Changing an antibody Fv against the toxin YoeB

The surface this antibody covers on toxin YoeB from Nitrospirota includes a strand near the N-terminus, the helical stretch beyond it and a patch toward the C-terminus. All structures and binding effects described here are computed, not measured.

Target sequence, possibly a single domain: MTEICTTATFDELFLKLPKKIQAKTEEKTRLFRENHFNPILRTEKLHPRGHDVWSFRVDVHYRIVFKFTGKDTVEFRFVGHYNQIYDYNIFRE

Starting Fv: VH: QVQLQQSGAELVRPGTSVKVSCKASGYTFTDYLMQWIKQRPGQGLEWIGVINPLKGKIDYNANFKGKATLTADKSSSIVYMQLSSLTSDDSAVYFCARIQPVLGEIKSYWGQGTTLTVSS VL: DVVMTQTPLSLPVSLGDQASISCSSSQSLLSSNGYTFLHWYLQKPGQSPKLLIYKVSNRASGVPDRFSGSGSGTYFTLKISRVEAEDLGVYFCSQSNLRTMTFGGGTKLEIK

A model of the two together, with the target as the first chain:
Amino acid sequence: MTEICTTATFDELFLKLPKKIQAKTEEKTRLFRENHFNPILRTEKLHPRGHDVWSFRVDVHYRIVFKFTGKDTVEFRFVGHYNQIYDYNIFRE
Amino acid sequence: QVQLQQSGAELVRPGTSVKVSCKASGYTFTDYLMQWIKQRPGQGLEWIGVINPLKGKIDYNANFKGKATLTADKSSSIVYMQLSSLTSDDSAVYFCARIQPVLGEIKSYWGQGTTLTVSS
Amino acid sequence: DVVMTQTPLSLPVSLGDQASISCSSSQSLLSSNGYTFLHWYLQKPGQSPKLLIYKVSNRASGVPDRFSGSGSGTYFTLKISRVEAEDLGVYFCSQSNLRTMTFGGGTKLEIK
């Protein structure tokens, strides 16, 4: 099982999402905990790849961006529309 | 591992100010809010306020506006709480804590506490 | 501001007893998004508080399954099915949001 921590920025973004998207995010996060590479999630590493920052799909428009912080531990850094991902400092160390 | 290390005990006189520090390690300092909590001897927990170290945004408990001032030093990963115009009512143990879960699994991280004694 | 009220103030028990602690809030803790940010902490003598239960009913990592949380709206309960010596201390409920946090007055779980 993957352990998830959420950043202050993630929490703020999550609570501003439409309620239906919040529910979908919780559903996809449950799948993510069981297997963070579940094919439904379409988990992918973001460029530049050297930062080890990844995303997965909440739905066709919405993404979660995360970084691995340990073997089975991740830090969720962003949730929102895919057009907004790079408006945030997601590659920070 | 996440650690919050607070500055040592303070013995101060009424009417002065004191600045308590909380050094964070084991995580990205600017990604998480930092809380401050007061506990007087034999009493419950009282929330003082919270700082977002990234944005510098602070929210205070109304009872502590004008009493407490929170600041953060990003370069050293230290949050400070300054208490002003000290009285005996300010004698307490003060904790910093990282308590910020909405979606994920919660791990609550607390400093060891800083004892402040205000004596005449 | 949300006022959190705990009962009882003191709860004397024998080891092996079931214990129940109540927490009520001056207004509903159900957010517009369907979340209830109601948490329970245990503070043992000389220690910092430690999280037991988050968001009403979720046990924090390493918390034994003899601890359970329940409730909704304005009334919440922490139960310990079989009290052990390590469970003694002061229990606090708390509520939070992005801007504020408040705590209940505490319940001391102690030996009869």
């Amino acid at each position: 099982m993957t352990e998830i921590c959420t950043t202050a920025t993630f929490d703020e973004l999550f609570l501003k999402l439409p309620k239906k998207i919040q529910a979908k995010t919780e559903e996809k996060t449950r799948l993510f905990r069981e297997n963070h590479f579940n094919p439904i999630l379409r988990t992918e590493k973001l460029h530049p790849r050297g930062h080890d920052v990844w995303s997965f799909r909440v739905d066709v428009h919405y993404r979660i961006v995360f970084k691995f912080t340990g073997k089975d531990t991740v830090e969720f850094r962003f949730v929102g529309h895919y057009n907004q991902i790079y408006d945030y400092n997601i590659f920070r160390e | 591992q996440v650690q919050l290390q607070q500055s040592g005990a303070e013995l101060v006189r009424p009417g002065t100010s004191v600045k308590v520090s909380c050094k964070a390690s084991g995580y990205t300092f600017t990604d998480y809010l930092m809380q401050w909590i007061k506990q007087r001897p034999g009493q419950g927990l009282e929330w003082i306020g919270v700082i977002n170290p990234l944005k510098g945004k602070i929210d205070y408990n109304a009872n502590f506006k004008g009493k407490a001032t929170l600041t953060a030093d990003k370069s050293s990963s230290i949050v400070y709480m300054q208490l002003s115009s000290l009285t005996s009512d300010d004698s307490a143990v003060y904790f910093c804590a990282r308590i910020q879960p909405v979606l994920g699994e919660i791990k609550s991280y607390w400093g060891q506490g800083t004892t402040l004694t205000v004596s005449s | 501001d949300v006022v959190m009220t705990q009962t009882p103030l003191s709860l004397p028990v024998s080891l092996g007893d079931q214990a129940s602690i109540s927490c009520s809030s001056s207004q509903s803790l159900l957010s517009s998004n369907g979340y209830t940010f109601l948490h329970w902490y245990l503070q043992k003598p000389g220690q910092s508080p430690k999280l037991l239960i988050y968001k009403v009913s979720n046990r924090a990592s390493g918390v034994p399954d003899r601890f359970s949380g329940s409730g909704s709206g304005t009334y919440f309960t922490l139960k310990i099915s079989r009290v052990e010596a390590e469970d003694l201390g002061v229990y606090f409920c708390s509520q939070s949001n992005l801007r504020t946090m408040t705590f209940g007055g505490g319940t001391k779980l102690e030996i009869k």

Numbering is sequential along each chain. Initially, heavy-chain V102 and L103 cover a hydrophobic patch formed by target F10, F14, L15 and F76. Around it, heavy-chain D31, K55 and K107 form salt bridges with target R92, E12 and E3, respectively. Each round alters the working design, beginning with this Fv.

1. Heavy-chain I106->N with light-chain R99->Y raises predicted affinity. The tyrosine lies against target E12 and hydrogen bonds to it, whereas the arginine had no lasting contact. Heavy-chain position 106 makes no stable contact before or after, but the credit cannot be divided. Both changes enter the working design.

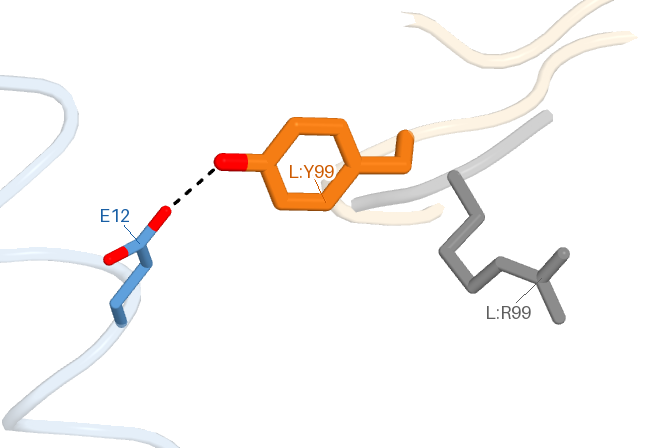
Light-chain R99->Y beside target E12, with the old side chain gray, the new one orange and target residues blue. Each close-up shows one of several predicted models, with close polar atoms joined by dashes; only those that persist from model to model count as bonds in the text.

2. Heavy-chain N52->R with light-chain S32->G ranks far lower and is dropped. The asparagine brushed target A8 and E12, but the arginine finds no partner, and heavy-chain K55 loses its salt bridge to target E12. A second positive charge may disturb that pairing. The light-chain glycine, like the serine, only grazes target K19.

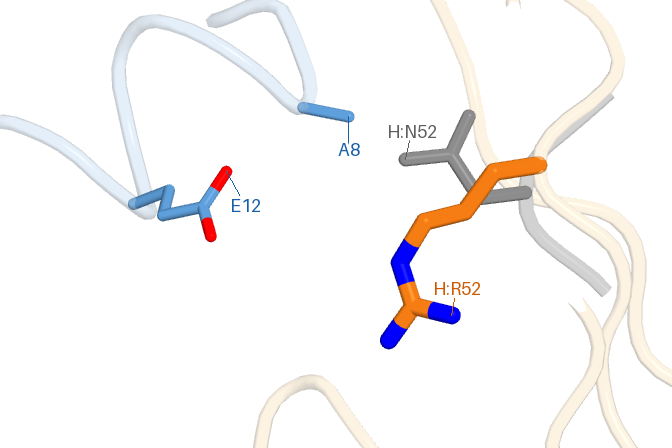
Heavy-chain N52->R with target A8 and E12.

3. Light-chain Y99->L weakens the modelled interaction, so tyrosine stays. Leucine loses both the packing and the hydrogen bond with target E12. This suggests that a ring tipped with a hydroxyl suits the glutamate better than a shorter, purely hydrophobic group.

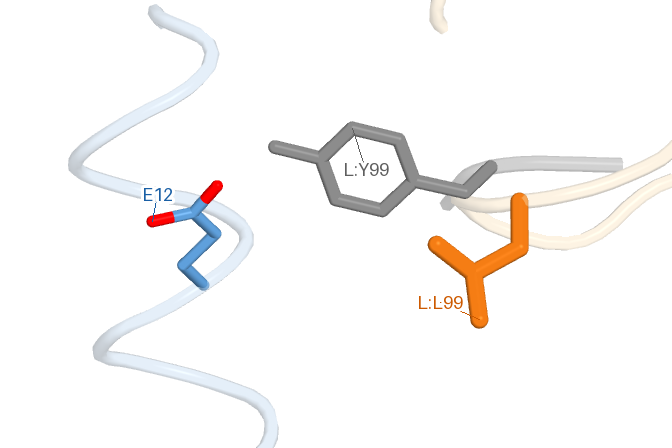
Light-chain Y99->L with target E12.

4. Heavy-chain V102->H and K107->H are predicted to destabilize the complex greatly, and neither is kept. At position 102, histidine still meets target D11 but gives up F14 and L15, plausibly because a polar ring fits that greasy patch poorly. At position 107, the salt bridge to target E3 disappears.

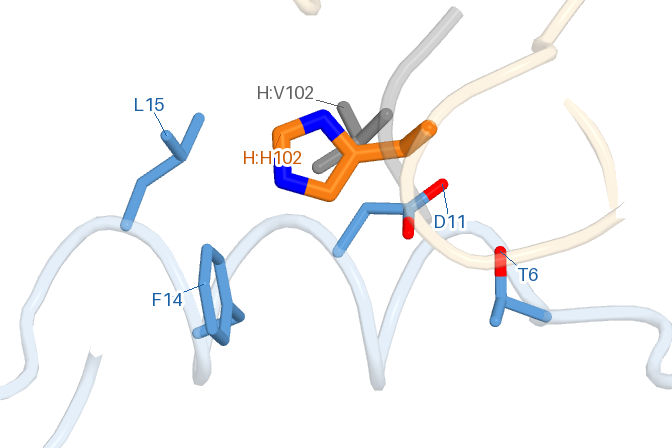
Heavy-chain V102->H with target T6, D11, F14 and L15.

5. Light-chain N97->D leaves predicted affinity about the same. Neither side chain engages the target, which probably explains why the added charge matters so little. The working design keeps asparagine.

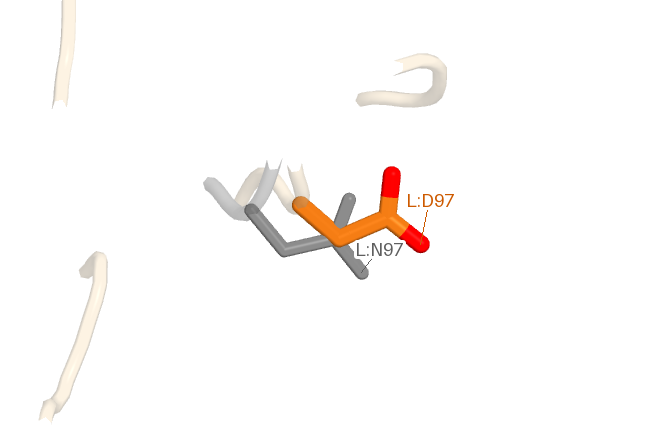
Light-chain N97->D, with no target residue near enough to draw.

6. With heavy-chain P101->I, the design is predicted to bind far better, and the change is adopted. Proline only skimmed target D11, and isoleucine has no persistent contact. However, neighbouring heavy-chain Q100 now rests against target A8 and hydrogen bonds to D11. Removing proline's backbone constraint may let the CDR-H3 loop settle more favorably.

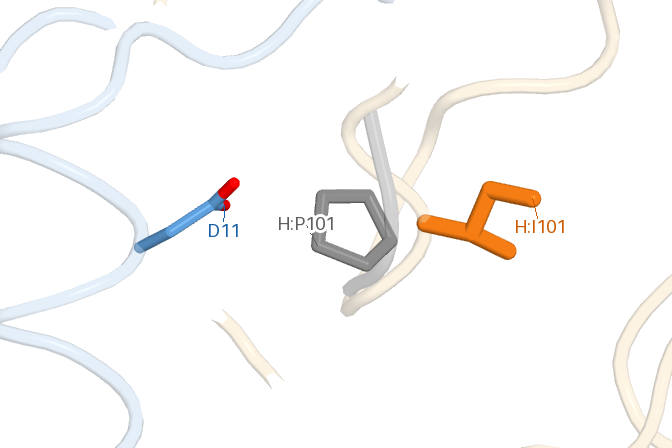
Heavy-chain P101->I with target D11.

7. Heavy-chain E105->D with light-chain F37->L ranks higher, and both are carried forward. The glutamate had only faint contact with target I4, whereas the shorter aspartate forms a backbone-to-backbone hydrogen bond with it and a salt bridge with target R33. Light-chain position 37 stays clear of the target, though an indirect contribution is possible. Light-chain Y35 loses its hydrogen bond to target E26.

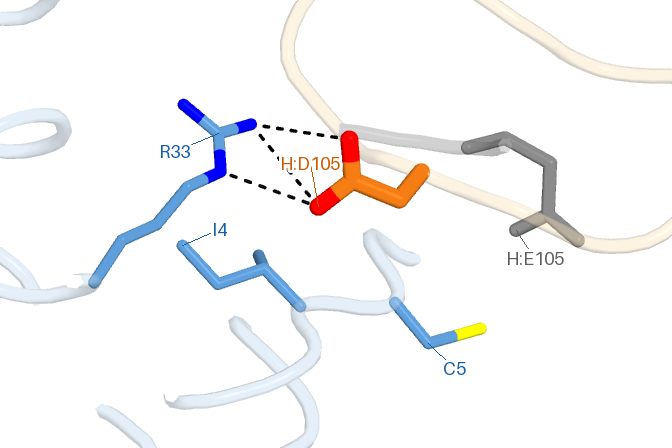
Heavy-chain E105->D with target I4, C5 and R33.

8. Heavy-chain Y32->R makes predicted affinity much lower and is discarded. Tyrosine lay against target C5 and T7 while hydrogen bonding to E75. Arginine gains a salt bridge to target E75 and a bond to the T6 backbone, but loses the packing. Matching charges apparently cannot replace the ring's fit.

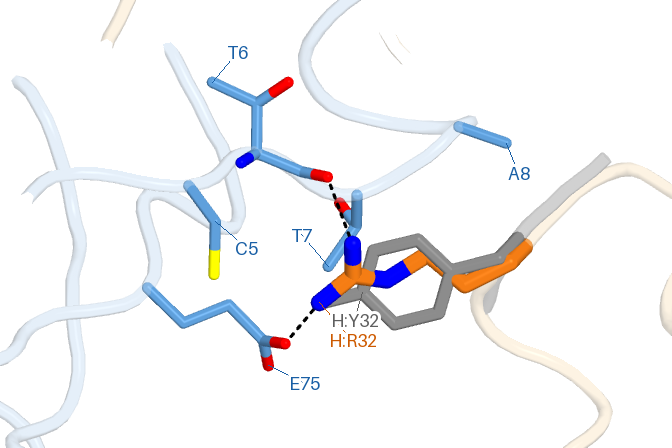
Heavy-chain Y32->R with target C5, T6, T7, A8 and E75.

9. Heavy-chain N52->Y and D105->M weaken the modelled interaction and are set aside. Tyrosine trades the asparagine's hydrogen bond to target E12 for contact with A8 and bonds to T9. Methionine touches target C5 but forfeits the I4 backbone bond and the R33 salt bridge. Either trade could be responsible.

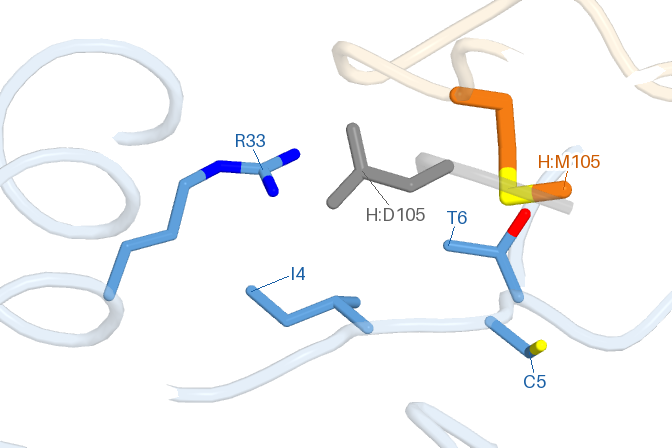
Heavy-chain D105->M with target I4, C5, T6 and R33.

10. Heavy-chain Y32->I is predicted to bind worse, so tyrosine remains. Isoleucine keeps contact with target T7 but loses C5 and cannot hydrogen bond to E75. Together with round 8, this suggests the site rewards a broad ring and a polar tip in one side chain.

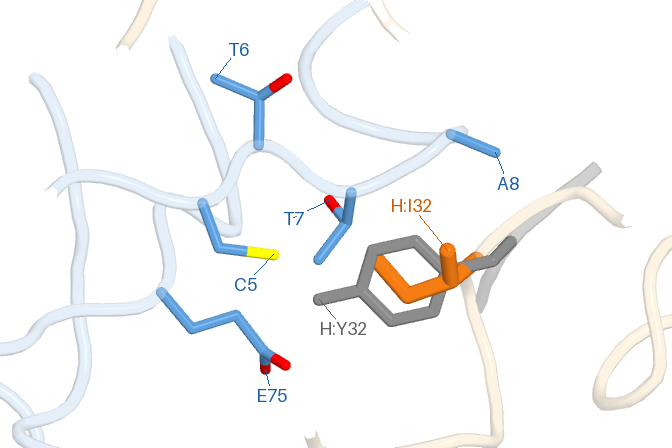
Heavy-chain Y32->I with target C5, T6, T7, A8 and E75.

11. Heavy-chain L33->G with R98->D ranks far lower and is rejected. Glycine removes most of the contact with target A8, and aspartate loses the arginine's light touch on target C5. The binder shifts, and heavy-chain Q100 lets go of target T6, T7 and A8. Lost bulk, reversed charge or both may unseat the loops.

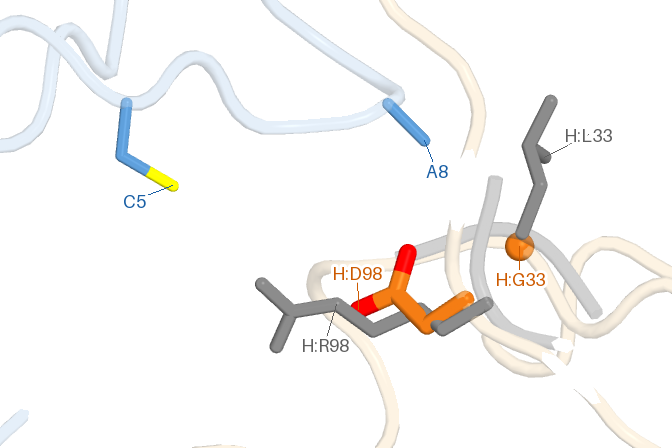
Heavy-chain L33->G and R98->D with target C5 and A8.

12. After heavy-chain D31->S and N106->Y, the modelled interaction is much weaker, and neither change is retained. Serine removes a like-charge encounter with target E75 but reduces the R92 salt bridge to a hydrogen bond. In the working design, heavy-chain N106 now sits against target C5 and hydrogen bonds to the backbone and side chain of T6. Tyrosine does none of this.

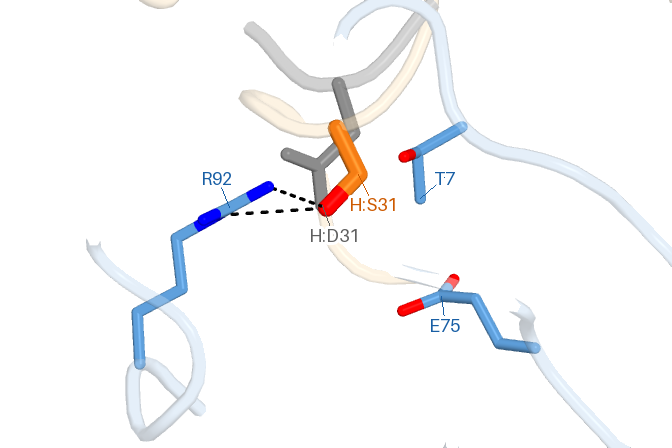
Heavy-chain D31->S with target T7, E75 and R92.

13. Light-chain N33->D and Y99->R lower predicted affinity sharply and are left behind. Aspartate preserves the asparagine's packing and hydrogen bond with target Q22, while arginine loses the tyrosine's hold on target E12. That loss is the likelier cause, in line with round 3, although the new negative charge may contribute.

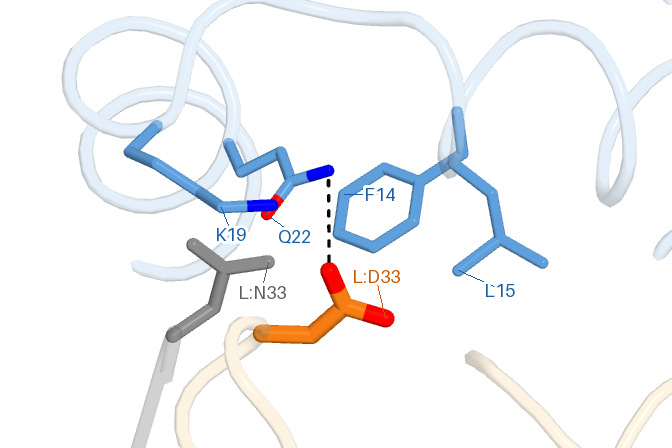
Light-chain N33->D with target F14, L15, K19 and Q22.

14. Heavy-chain L103->Y with G104->N is predicted to destabilize the complex substantially, so both are dropped. Tyrosine reaches target I4, T6 and T29 and hydrogen bonds to E26, but loses F14 and the backbone bond to R33. Asparagine, like glycine, makes only glancing contact. Heavy-chain Q100 loses its bonds to the target backbone, suggesting that extra bulk displaces the loop.

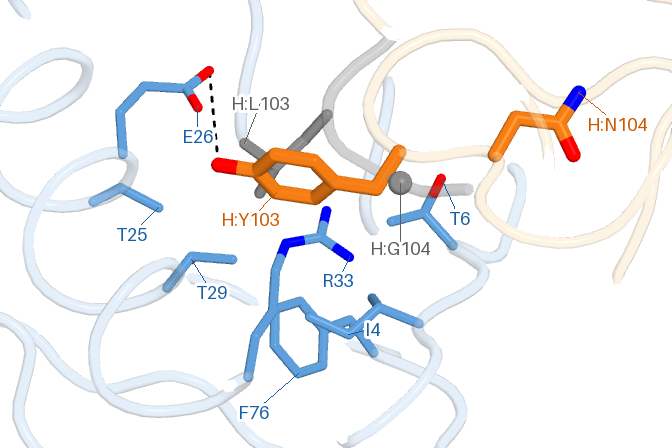
Heavy-chain L103->Y and G104->N with target I4, T6, T25, E26, T29, R33 and F76.

15. Heavy-chain N106->Y alone ranks far lower and is not kept. The contacts with target C5 and T6 vanish, and heavy-chain Q100 loses its hold on target T7 and A8. A compact amide seems to fit beside this strand where a large ring does not. This change could by itself account for round 12.

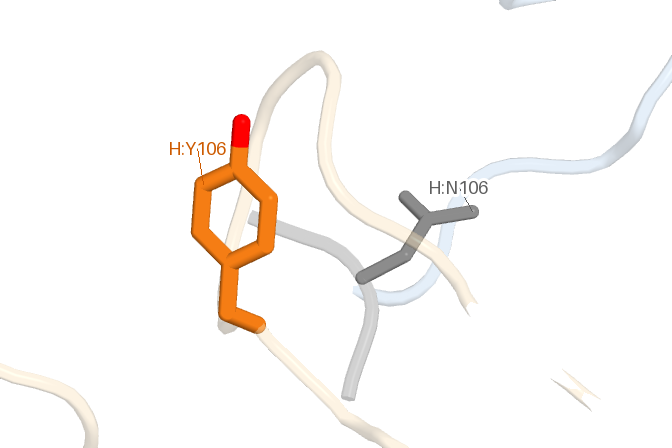
Heavy-chain N106->Y, with the old binder laid onto the new pose and no target residue near enough to draw.

16. With heavy-chain Q100->D and D105->E, the design is predicted to bind far worse, and both are discarded. Glutamate preserves the links to target I4 and R33. Aspartate at position 100 loses the glutamine's contacts with target T6, T7, A8 and D11, merely grazing C5. It is the likelier culprit, being shorter, unable to donate side-chain hydrogen bonds and charged like target D11.

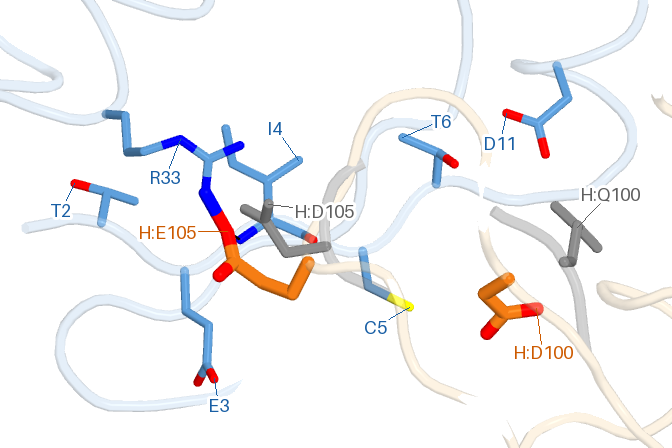
Heavy-chain D105->E and Q100->D with target T2, E3, I4, C5, T6, D11 and R33.

17. Heavy-chain N106->Y with light-chain Y35->F ranks lower, leaving the working design unchanged. The new tyrosine again loses target C5 and T6. Phenylalanine settles against target F14 and E26, which light-chain Y35 only brushed, and light-chain K55 gains a salt bridge to target E26. The drop is milder than in round 15, hinting that phenylalanine compensates in part, but it is not tested alone.

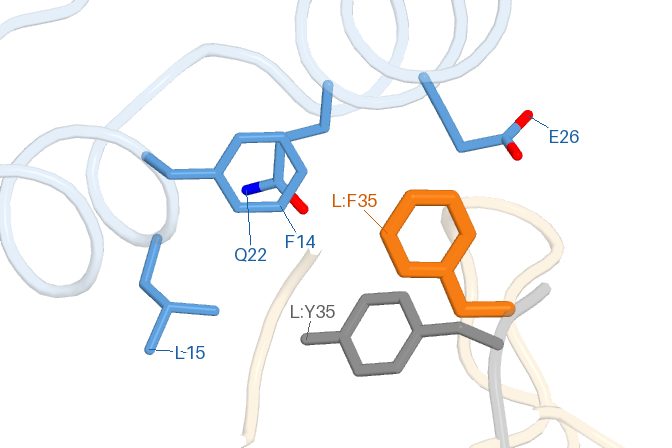
Light-chain Y35->F with target F14, L15, Q22 and E26.

The best design is the one from round 7, combining heavy-chain P101->I, E105->D and I106->N with light-chain F37->L and R99->Y. It ranks far higher than the start, and its interface is predicted with confidence.

Final Fv: VH: QVQLQQSGAELVRPGTSVKVSCKASGYTFTDYLMQWIKQRPGQGLEWIGVINPLKGKIDYNANFKGKATLTADKSSSIVYMQLSSLTSDDSAVYFCARIQIVLGDNKSYWGQGTTLTVSS VL: DVVMTQTPLSLPVSLGDQASISCSSSQSLLSSNGYTLLHWYLQKPGQSPKLLIYKVSNRASGVPDRFSGSGSGTYFTLKISRVEAEDLGVYFCSQSNLYTMTFGGGTKLEIK

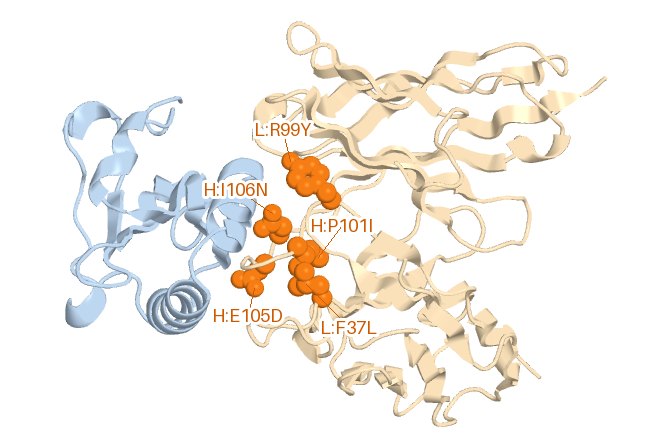
The final complex, with the target pale blue, the binder pale orange and side chains that differ from the start as orange spheres.

For this target, the predictions favor a compact hydrophobic centre ringed by well-fitted polar groups. Heavy-chain V102 and L103 cover target F10, F14, L15 and F76. The amides of heavy-chain Q100 and N106 hydrogen bond along target T6 and T7, and isoleucine is preferred to proline at heavy-chain 101. Tyrosines suit heavy-chain 32, facing target C5, T7 and E75, and light-chain 99, facing target E12. At the rim, the favored design pairs heavy-chain D31, K55 and D105 with target R92, E12 and R33, respectively.

The clearest things to avoid are replacing either tyrosine with an aliphatic residue or arginine, and putting tyrosine at heavy-chain 106. Paired changes also argue, less directly, against extra bulk at heavy-chain 52 or 102 to 104, acids at heavy-chain 98 or 100, and glycine at heavy-chain 33. In these models, a new salt bridge or a broader contact is seldom worth disturbing CDR-H3's hydrogen bonds to the target backbone.